Recognition of a Stentor F5/8 type C domain by a nanobody

A surface that mixes aromatic rings, polar loops and charged groups poses a double problem: a partner must cover the nonpolar faces while replacing the hydrogen bonds that buried polar groups once made with water. The site considered here, on an F5/8 type C domain-containing protein from Stentor coeruleus, is such a surface.

Target sequence: MYLPKKCLAIGNTCVNNYYYQVKSFDVKPWPPDRGKNITIDMGGVFHQSVTVADIGIGQSINNQSWKYSTVTVNQAFSNGESHTFSTAIPAGSDPGSYYIQYSLKGLSDIFIACWSFEYQLS

Starting nanobody (VHH): QVQLVESGGGLVRTGGSLRLSCAASGSSLRLMIVKWYRQAPGLQREWIATIFVNGRTKYASSVEGRFTGSRENEETVYLYLNNLEPEDTAVYYCEVTDIRNFKSYWGQGTQVTVSS

Predicted complex (target, then binder):
Amino acid sequence: MYLPKKCLAIGNTCVNNYYYQVKSFDVKPWPPDRGKNITIDMGGVFHQSVTVADIGIGQSINNQSWKYSTVTVNQAFSNGESHTFSTAIPAGSDPGSYYIQYSLKGLSDIFIACWSFEYQLS
Amino acid sequence: QVQLVESGGGLVRTGGSLRLSCAASGSSLRLMIVKWYRQAPGLQREWIATIFVNGRTKYASSVEGRFTGSRENEETVYLYLNNLEPEDTAVYYCEVTDIRNFKSYWGQGTQVTVSS
């Protein structure tokens, strides 16, 4: 399914952020399939030069305690550069409400970008 | 290290209202997701509300429409409890989770007692 370039159809930003402006956020398949992987694609533009150290992935199932994992990036980006970050994760095996946070973390606790989305598994 | 204090609990009659607060000492809650839980004697701790960093809220069905979470400043998050019933009697806890590293911190709780 084609989504409009200007419209972010899945999820919301977690904070206002100067480093990386999210232009698109896609999750495929949508809705997610229980027991299968989803692919997260976050596209955007850097407004400051910064190194992305990690992608951070937070998960809460049924509004319970968070699980957290990271994916190493270790890549510098220039002011004005466009880049899409792509990560595959399991959608989950248990029925329930899922909340996912997808974030970019820099060096020295710099918090570069944050996006979140939700889905239900039956 | 974040130190949290819940406050605002007390004794109230059925139909009454209370305002609970979750306050960080010497730290900001600006980048913290705040969850509220309650635990009645002999029962498991129950999630009741989440207040996200961007101000979005979610509620358990048992409290939706009666409880309202609010971010009113960078140091405190409130939970407004309205139309209280005796079944709402519990110790209320806040959990804050830093969205940057997903470290969580808990307060010690505040007692809410709703009398007939």
């Amino acid at each position: 399914m084609y989504l409009p370039k200007k419209c972010l159809a899945i999820g919301n930003t977690c904070v206002n952020n100067y480093y990386y402006q999210v232009k698109s956020f896609d999750v495929k398949p949508w809705p997610p399939d229980r027991g299968k992987n989803i692919t997260i694609d976050m596209g955007g533009v850097f407004h400051q030069s910064v190194t992305v150290a990690d992608i951070g992935i937070g998960q809460s199932i049924n509004n319970q305690s968070w699980k957290y994992s990271t994916v190493t990036v270790n890549q510098a980006f220039s002011n004005g550069e466009s880049h899409t970050f792509s990560t595959a994760i399991p959608a989950g095996s248990d029925p329930g409400s899922y909340y996912i946070q997808y974030s970019l973390k820099g060096l020295s606790d710099i918090f570069i970008a944050c996006w979140s989305f939700e889905y239900q598994l039956s | 290290q974040v130190q949290l204090v819940e406050s605002g609990g007390g004794l109230v009659r059925t139909g009454g209202s209370l305002r609970l607060s979750c306050a960080a000492s010497g730290s900001s809650l600006r980048l913290m997701i705040v969850k509220w839980y309650r635990q009645a004697p002999g029962l498991q701790r129950e999630w009741i509300a989440t207040i996200f960093v961007n101000g979005r809220t979610k509620y358990a069905s048992s409290v939706e429409g009666r409880f309202t979470g609010s971010r009113e400043n960078e140091e405190t998050v409130y939970l407004y409890l309205n139309n209280l019933e005796p079944e709402d009697t519990a110790v209320y806890y806040c959990e804050v989770t830093d969205i940057r590293n997903f470290k969580s911190y808990w307060g010690q709780g505040t007692q809410v007692t709703v009398s007939s």

Numbering is sequential along each chain and follows no antibody scheme. All structures and binding effects here are computed, so experiments might tell a different story.

In the starting model, the binder's CDR1 meets the target around Trp66, CDR2 reaches target Thr13, Val15, Tyr99 and Glu118, and CDR3 lies across target Trp66, Tyr68, Gln101 and Phe111. Each variant is made from, and compared with, the best design so far, called the parent.

1. With F102V in CDR3, the modelled interface deteriorates sharply. Binder Phe102 rests against target Gly58, Trp66, Tyr68 and Gln101, whereas valine reaches only the aromatic pair. Both side chains are nonpolar, so the loss probably reflects the breadth of the ring. The parent stays.

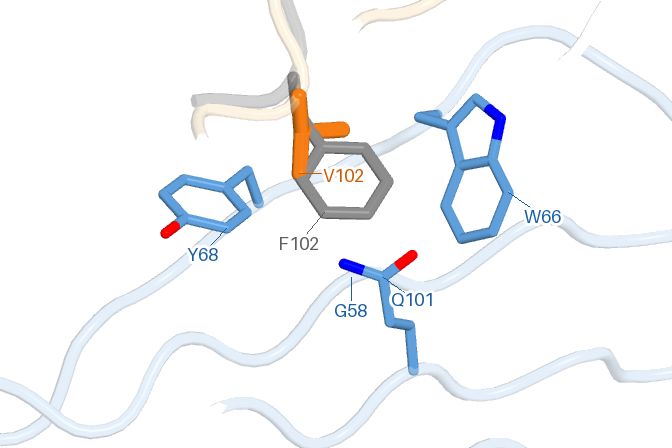
F102V beside target Gly58, Trp66, Tyr68 and Gln101, with the old side chain gray, the new one orange and target residues blue. Each close-up shows one of several predicted models, with close polar atoms joined by dashes; the text goes by what most predictions agree on, which may be fewer bonds.

2. K35P, in CDR1, is predicted to impair binding severely. Binder Lys35 lies along target Trp66 and hydrogen-bonds to Ser60 and the backbone of Asn63 and Gln64. The variant cannot be placed reliably on the target. Proline has no donor for these bonds and may also distort the binder's own backbone. Lysine is retained.

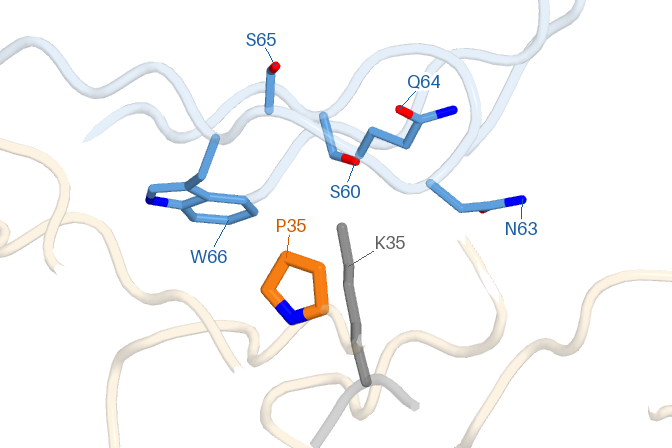
K35P with target Ser60 and the stretch from Asn63 to Trp66.

3. K35R in CDR1 and F52W in CDR2 together come out ahead in the prediction. Binder Arg35 keeps the lysine's contacts and also leans on target Asn63. Binder Trp52 sits against target Tyr99, as phenylalanine does, and adds a hydrogen bond to it. Elsewhere, binder Tyr37 gains a hydrogen bond to the backbone of target Asn63, and binder Thr97 one to target Trp66, while binder Lys58 loses its bond to Asn63. Both edits add hydrogen-bonding capacity without sacrificing packing, which may explain the gain, though neither can be credited alone. This variant becomes the parent.

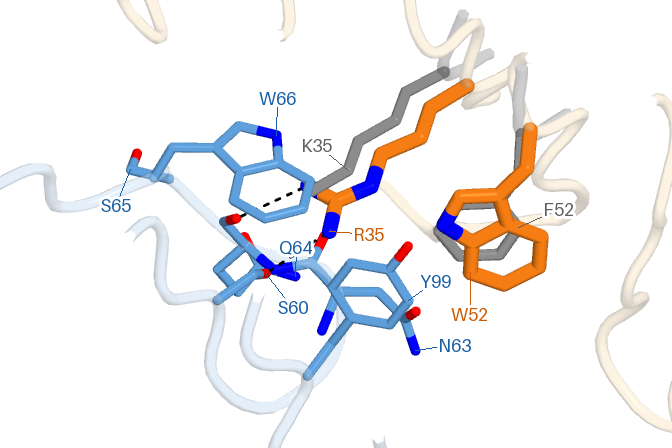
K35R and F52W with target Ser60, Asn63, Gln64, Trp66 and Tyr99.

4. Pairing T50I in CDR2 with N101Y in CDR3 puts the variant far behind in the prediction. Binder Thr50 grazes target Asn63, and isoleucine holds no lasting contact. At binder position 101, a faint touch on target Tyr68 gives way to a hydrogen bond with Asp109. These contacts do not explain so large a loss, and both edits are dropped.

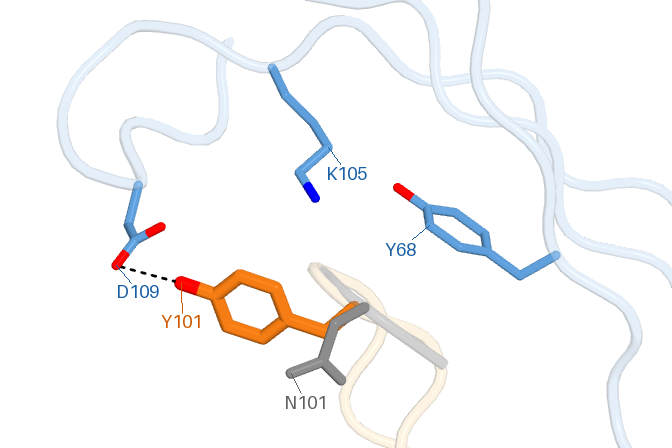
N101Y near target Tyr68, Lys105 and Asp109.

5. When CDR2 takes V53E and R56P, the modelled interface deteriorates greatly. Binder Val53 makes a nonpolar contact with target Val15, but glutamate only brushes Cys14. Proline removes the salt bridge from binder Arg56 to target Glu118, and the hydrogen bond from binder Trp52 to target Tyr99 also goes. Lost packing, lost charge pairing and a constrained loop could each contribute. Neither edit is kept.

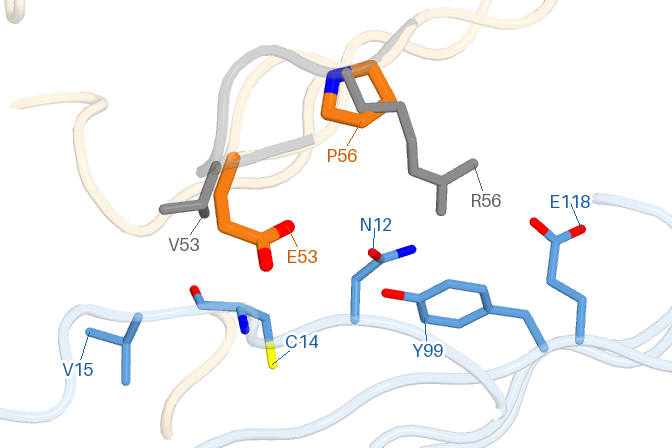
V53E and R56P with target Cys14, Val15, Tyr99 and Glu118.

6. K58G in CDR2, combined with T97S in CDR3, is predicted to impair binding heavily. Glycine forfeits the salt bridge between binder Lys58 and target Glu118. Serine only skims target Trp66, where threonine both packs and hydrogen-bonds. The binder shifts, bringing its Trp52 against Trp66 and losing the hydrogen bonds from its Arg35, Tyr37 and Trp52 to target Ser60, Asn63 and Tyr99, respectively. The two effects cannot be separated, and the parent stands.

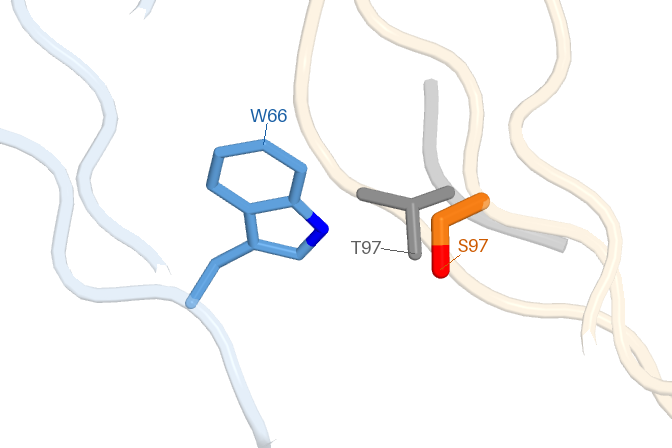
T97S next to target Trp66.

7. R100L, in CDR3, leaves predicted binding essentially unchanged. Binder Arg100 contacts target Phe111 and makes backbone hydrogen bonds with Tyr68 and Lys105. Leucine keeps the bond to Tyr68 and settles against target Lys105, Asp109 and Phe111. Added packing may offset the lost bond, and the positive charge appears dispensable. The parent keeps arginine.

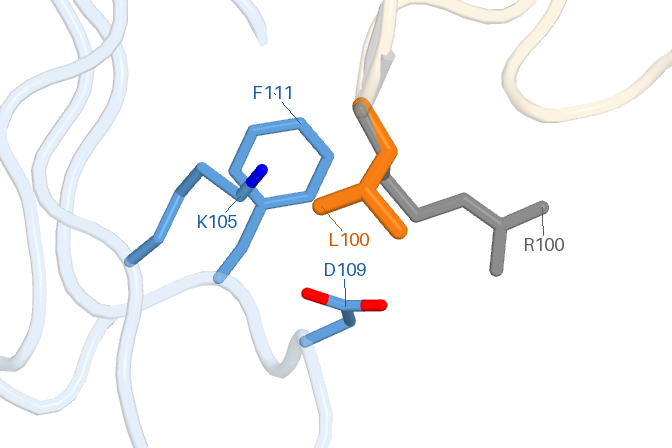
R100L with target Lys105, Asp109 and Phe111.

8. The CDR1 edit L31I comes out level with the parent in the prediction. Binder Leu31 makes only glancing contact with target Val15, and its isomer makes none that persists, so there seems little to lose. The edit is not carried forward.

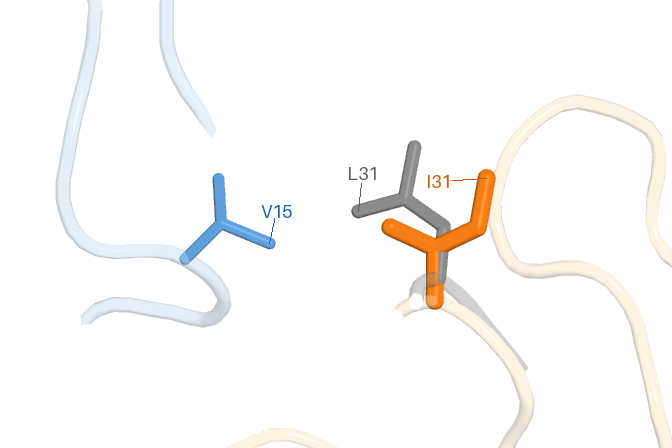
L31I near target Val15.

9. With R35I in CDR1 and I99L in CDR3, the variant falls far behind in the prediction. Isoleucine makes none of binder Arg35's contacts with target Ser60, Asn63, Gln64 and Trp66. Binder Leu99 touches target Gln101 and Phe111 but lacks the backbone hydrogen bond that Ile99 makes with Gln101. Bonds from binder Tyr37 to target Asn63 and from binder Arg100 to target Tyr68 also vanish, although binder Leu31 now meets Phe111. Leaving the target's polar loop without a donor is a plausible cause, but either edit may contribute. Both are discarded.

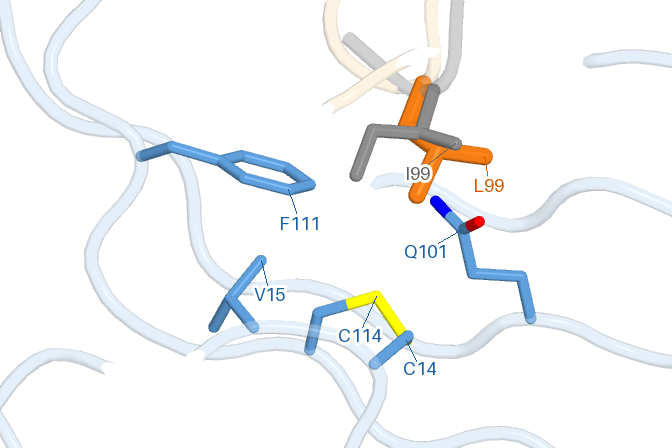
I99L among target Cys14, Val15, Gln101, Phe111 and Cys114.

10. R56Q in CDR2 and T97F in CDR3 make the modelled interface deteriorate drastically. No trustworthy bound arrangement emerges, so any explanation rests on the parent's contacts. Neutral glutamine cannot form a salt bridge with target Glu118, while phenylalanine lacks threonine's hydroxyl and may crowd target Trp66. The parent is unchanged.

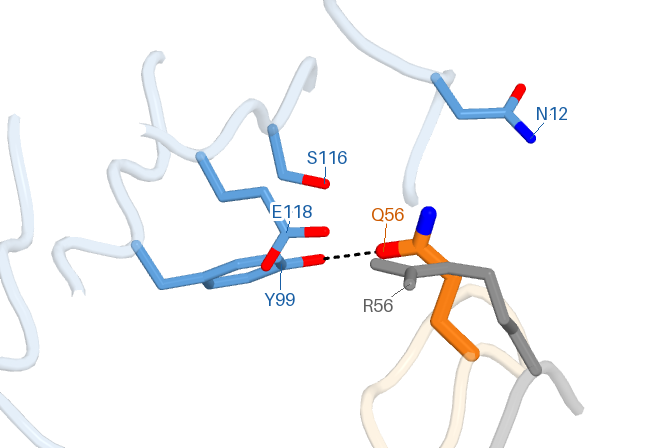
R56Q with target Asn12, Tyr99, Ser116 and Glu118.

11. On its own, T97I is predicted to impair binding greatly. Binder Ile97 still lies against target Trp66 but cannot hydrogen-bond to it. The disturbance spreads: binder Arg35 loses its bond to target Ser60 and its contact with Trp66, and binder Tyr37 loses its bond to target Asn63. Threonine's compact branched shape and hydroxyl together seem to support this network, and it stays.

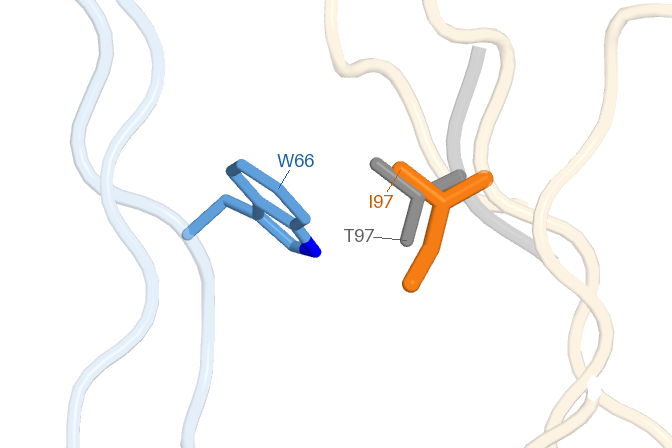
T97I beside target Trp66.

12. The combination of R35H and F102V comes out far behind in the prediction, and its position on the target is uncertain. Histidine is shorter than arginine and usually neutral, so it may fail to bridge target Ser60, Asn63 and Gln64. Since F102V alone is very costly in variant 1, histidine's share is unknown. Neither edit is adopted.

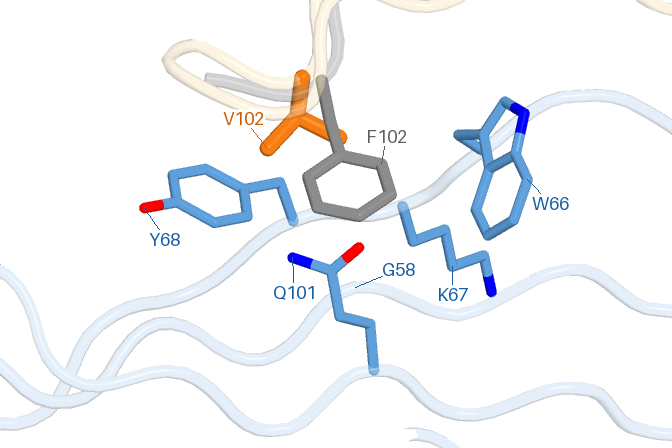
F102V, with the variant laid onto the parent's pose, beside target Gly58, Trp66, Tyr68 and Gln101.

13. After E95S in CDR3, the modelled interface neither improves nor deteriorates appreciably. Binder Glu95 is only just within reach of target Trp66, and serine has no stable contact. The carboxylate appears to contribute little, though it remains in the parent.

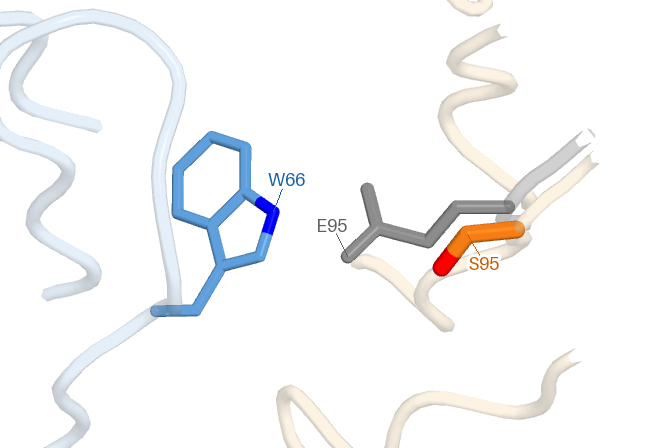
E95S near target Trp66.

14. E95Q also ties with the parent in the prediction. Glutamine preserves the length of the binder's side chain and its light touch on target Trp66 while removing the charge. With variant 13, this suggests a tolerant position. The parent stays.

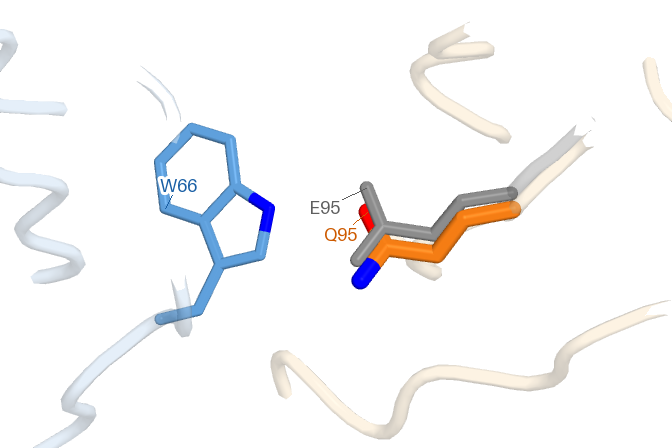
E95Q near target Trp66.

15. N101D, in CDR3, has little effect on predicted binding. Asparagine and the similarly shaped aspartate both merely brush target Tyr68, so the new charge probably remains in water. The edit is not taken up.

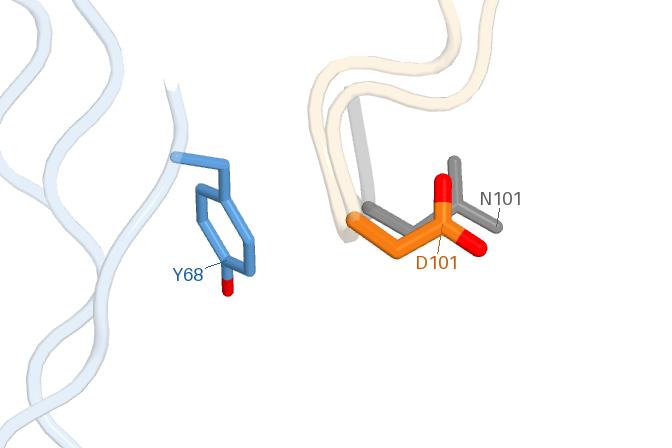
N101D beside target Tyr68.

16. With N54M in CDR2, the modelled interface improves. Binder Asn54 hydrogen-bonds to the backbone of target Thr13. Methionine gives up that bond and lies along Thr13, Cys14, Val15 and Asn16. A flexible, nonpolar chain covering this loop plausibly gains more than a hydrogen bond for which water competes. The edit is kept.

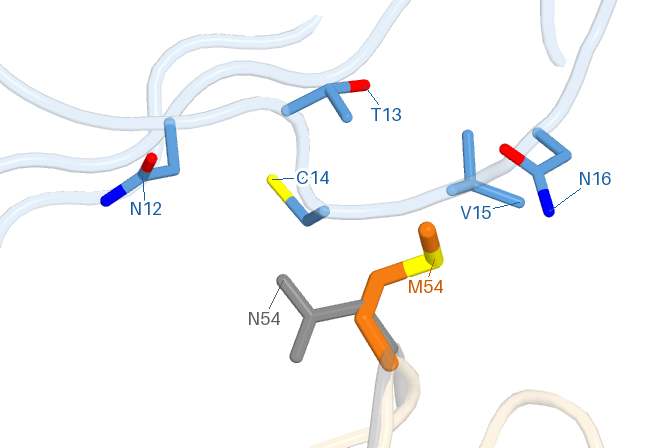
N54M along the target stretch from Asn12 to Asn16.

Variant 16 is the best design overall. It carries K35R, F52W and N54M, comes out far ahead of the starting nanobody in the prediction, and has a confidently modelled interface.

Final sequence: QVQLVESGGGLVRTGGSLRLSCAASGSSLRLMIVRWYRQAPGLQREWIATIWVMGRTKYASSVEGRFTGSRENEETVYLYLNNLEPEDTAVYYCEVTDIRNFKSYWGQGTQVTVSS

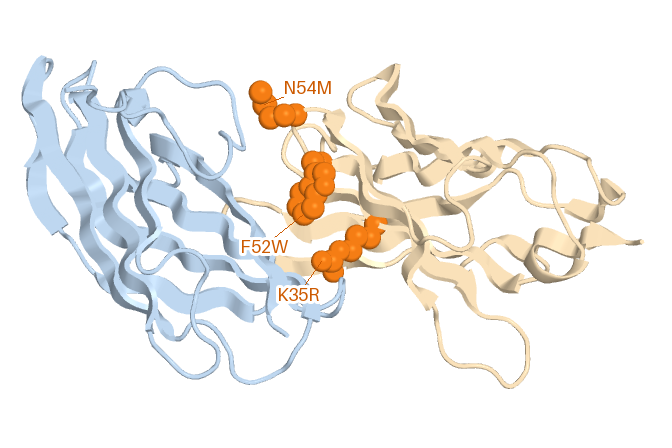
The final complex, with the target pale blue, the binder pale orange and side chains that differ from the start as orange spheres.

The predictions favor a binder built around target Trp66 and its adjoining loop. Binder position 35 suits a long, cationic hydrogen-bond donor, position 97 the small branched alcohol threonine, and position 102 a broad aromatic ring. Binder Ile33, Tyr37 and Trp47 complete this cluster, while binder residues 99 and 100 supply backbone hydrogen bonds and cover target Phe111.

In CDR2, the favored design places an aromatic ring at 52 against target Tyr99, although the hydrogen bond seen in variant 3 is absent from the final model. It also has a flexible nonpolar chain at 54 along target Thr13 to Asn16, and positive charges at 56 and 58 facing target Glu118. The case for those charges is less direct, because each is removed only alongside another edit.

Binder positions 31, 95 and 100 tolerate the edits tried, as does 101 with aspartate. The predictions argue against proline at 35, isoleucine at 97 and shrinking the ring at 102, and more broadly against combinations that strip away the donor at 35 or a salt bridge to the target.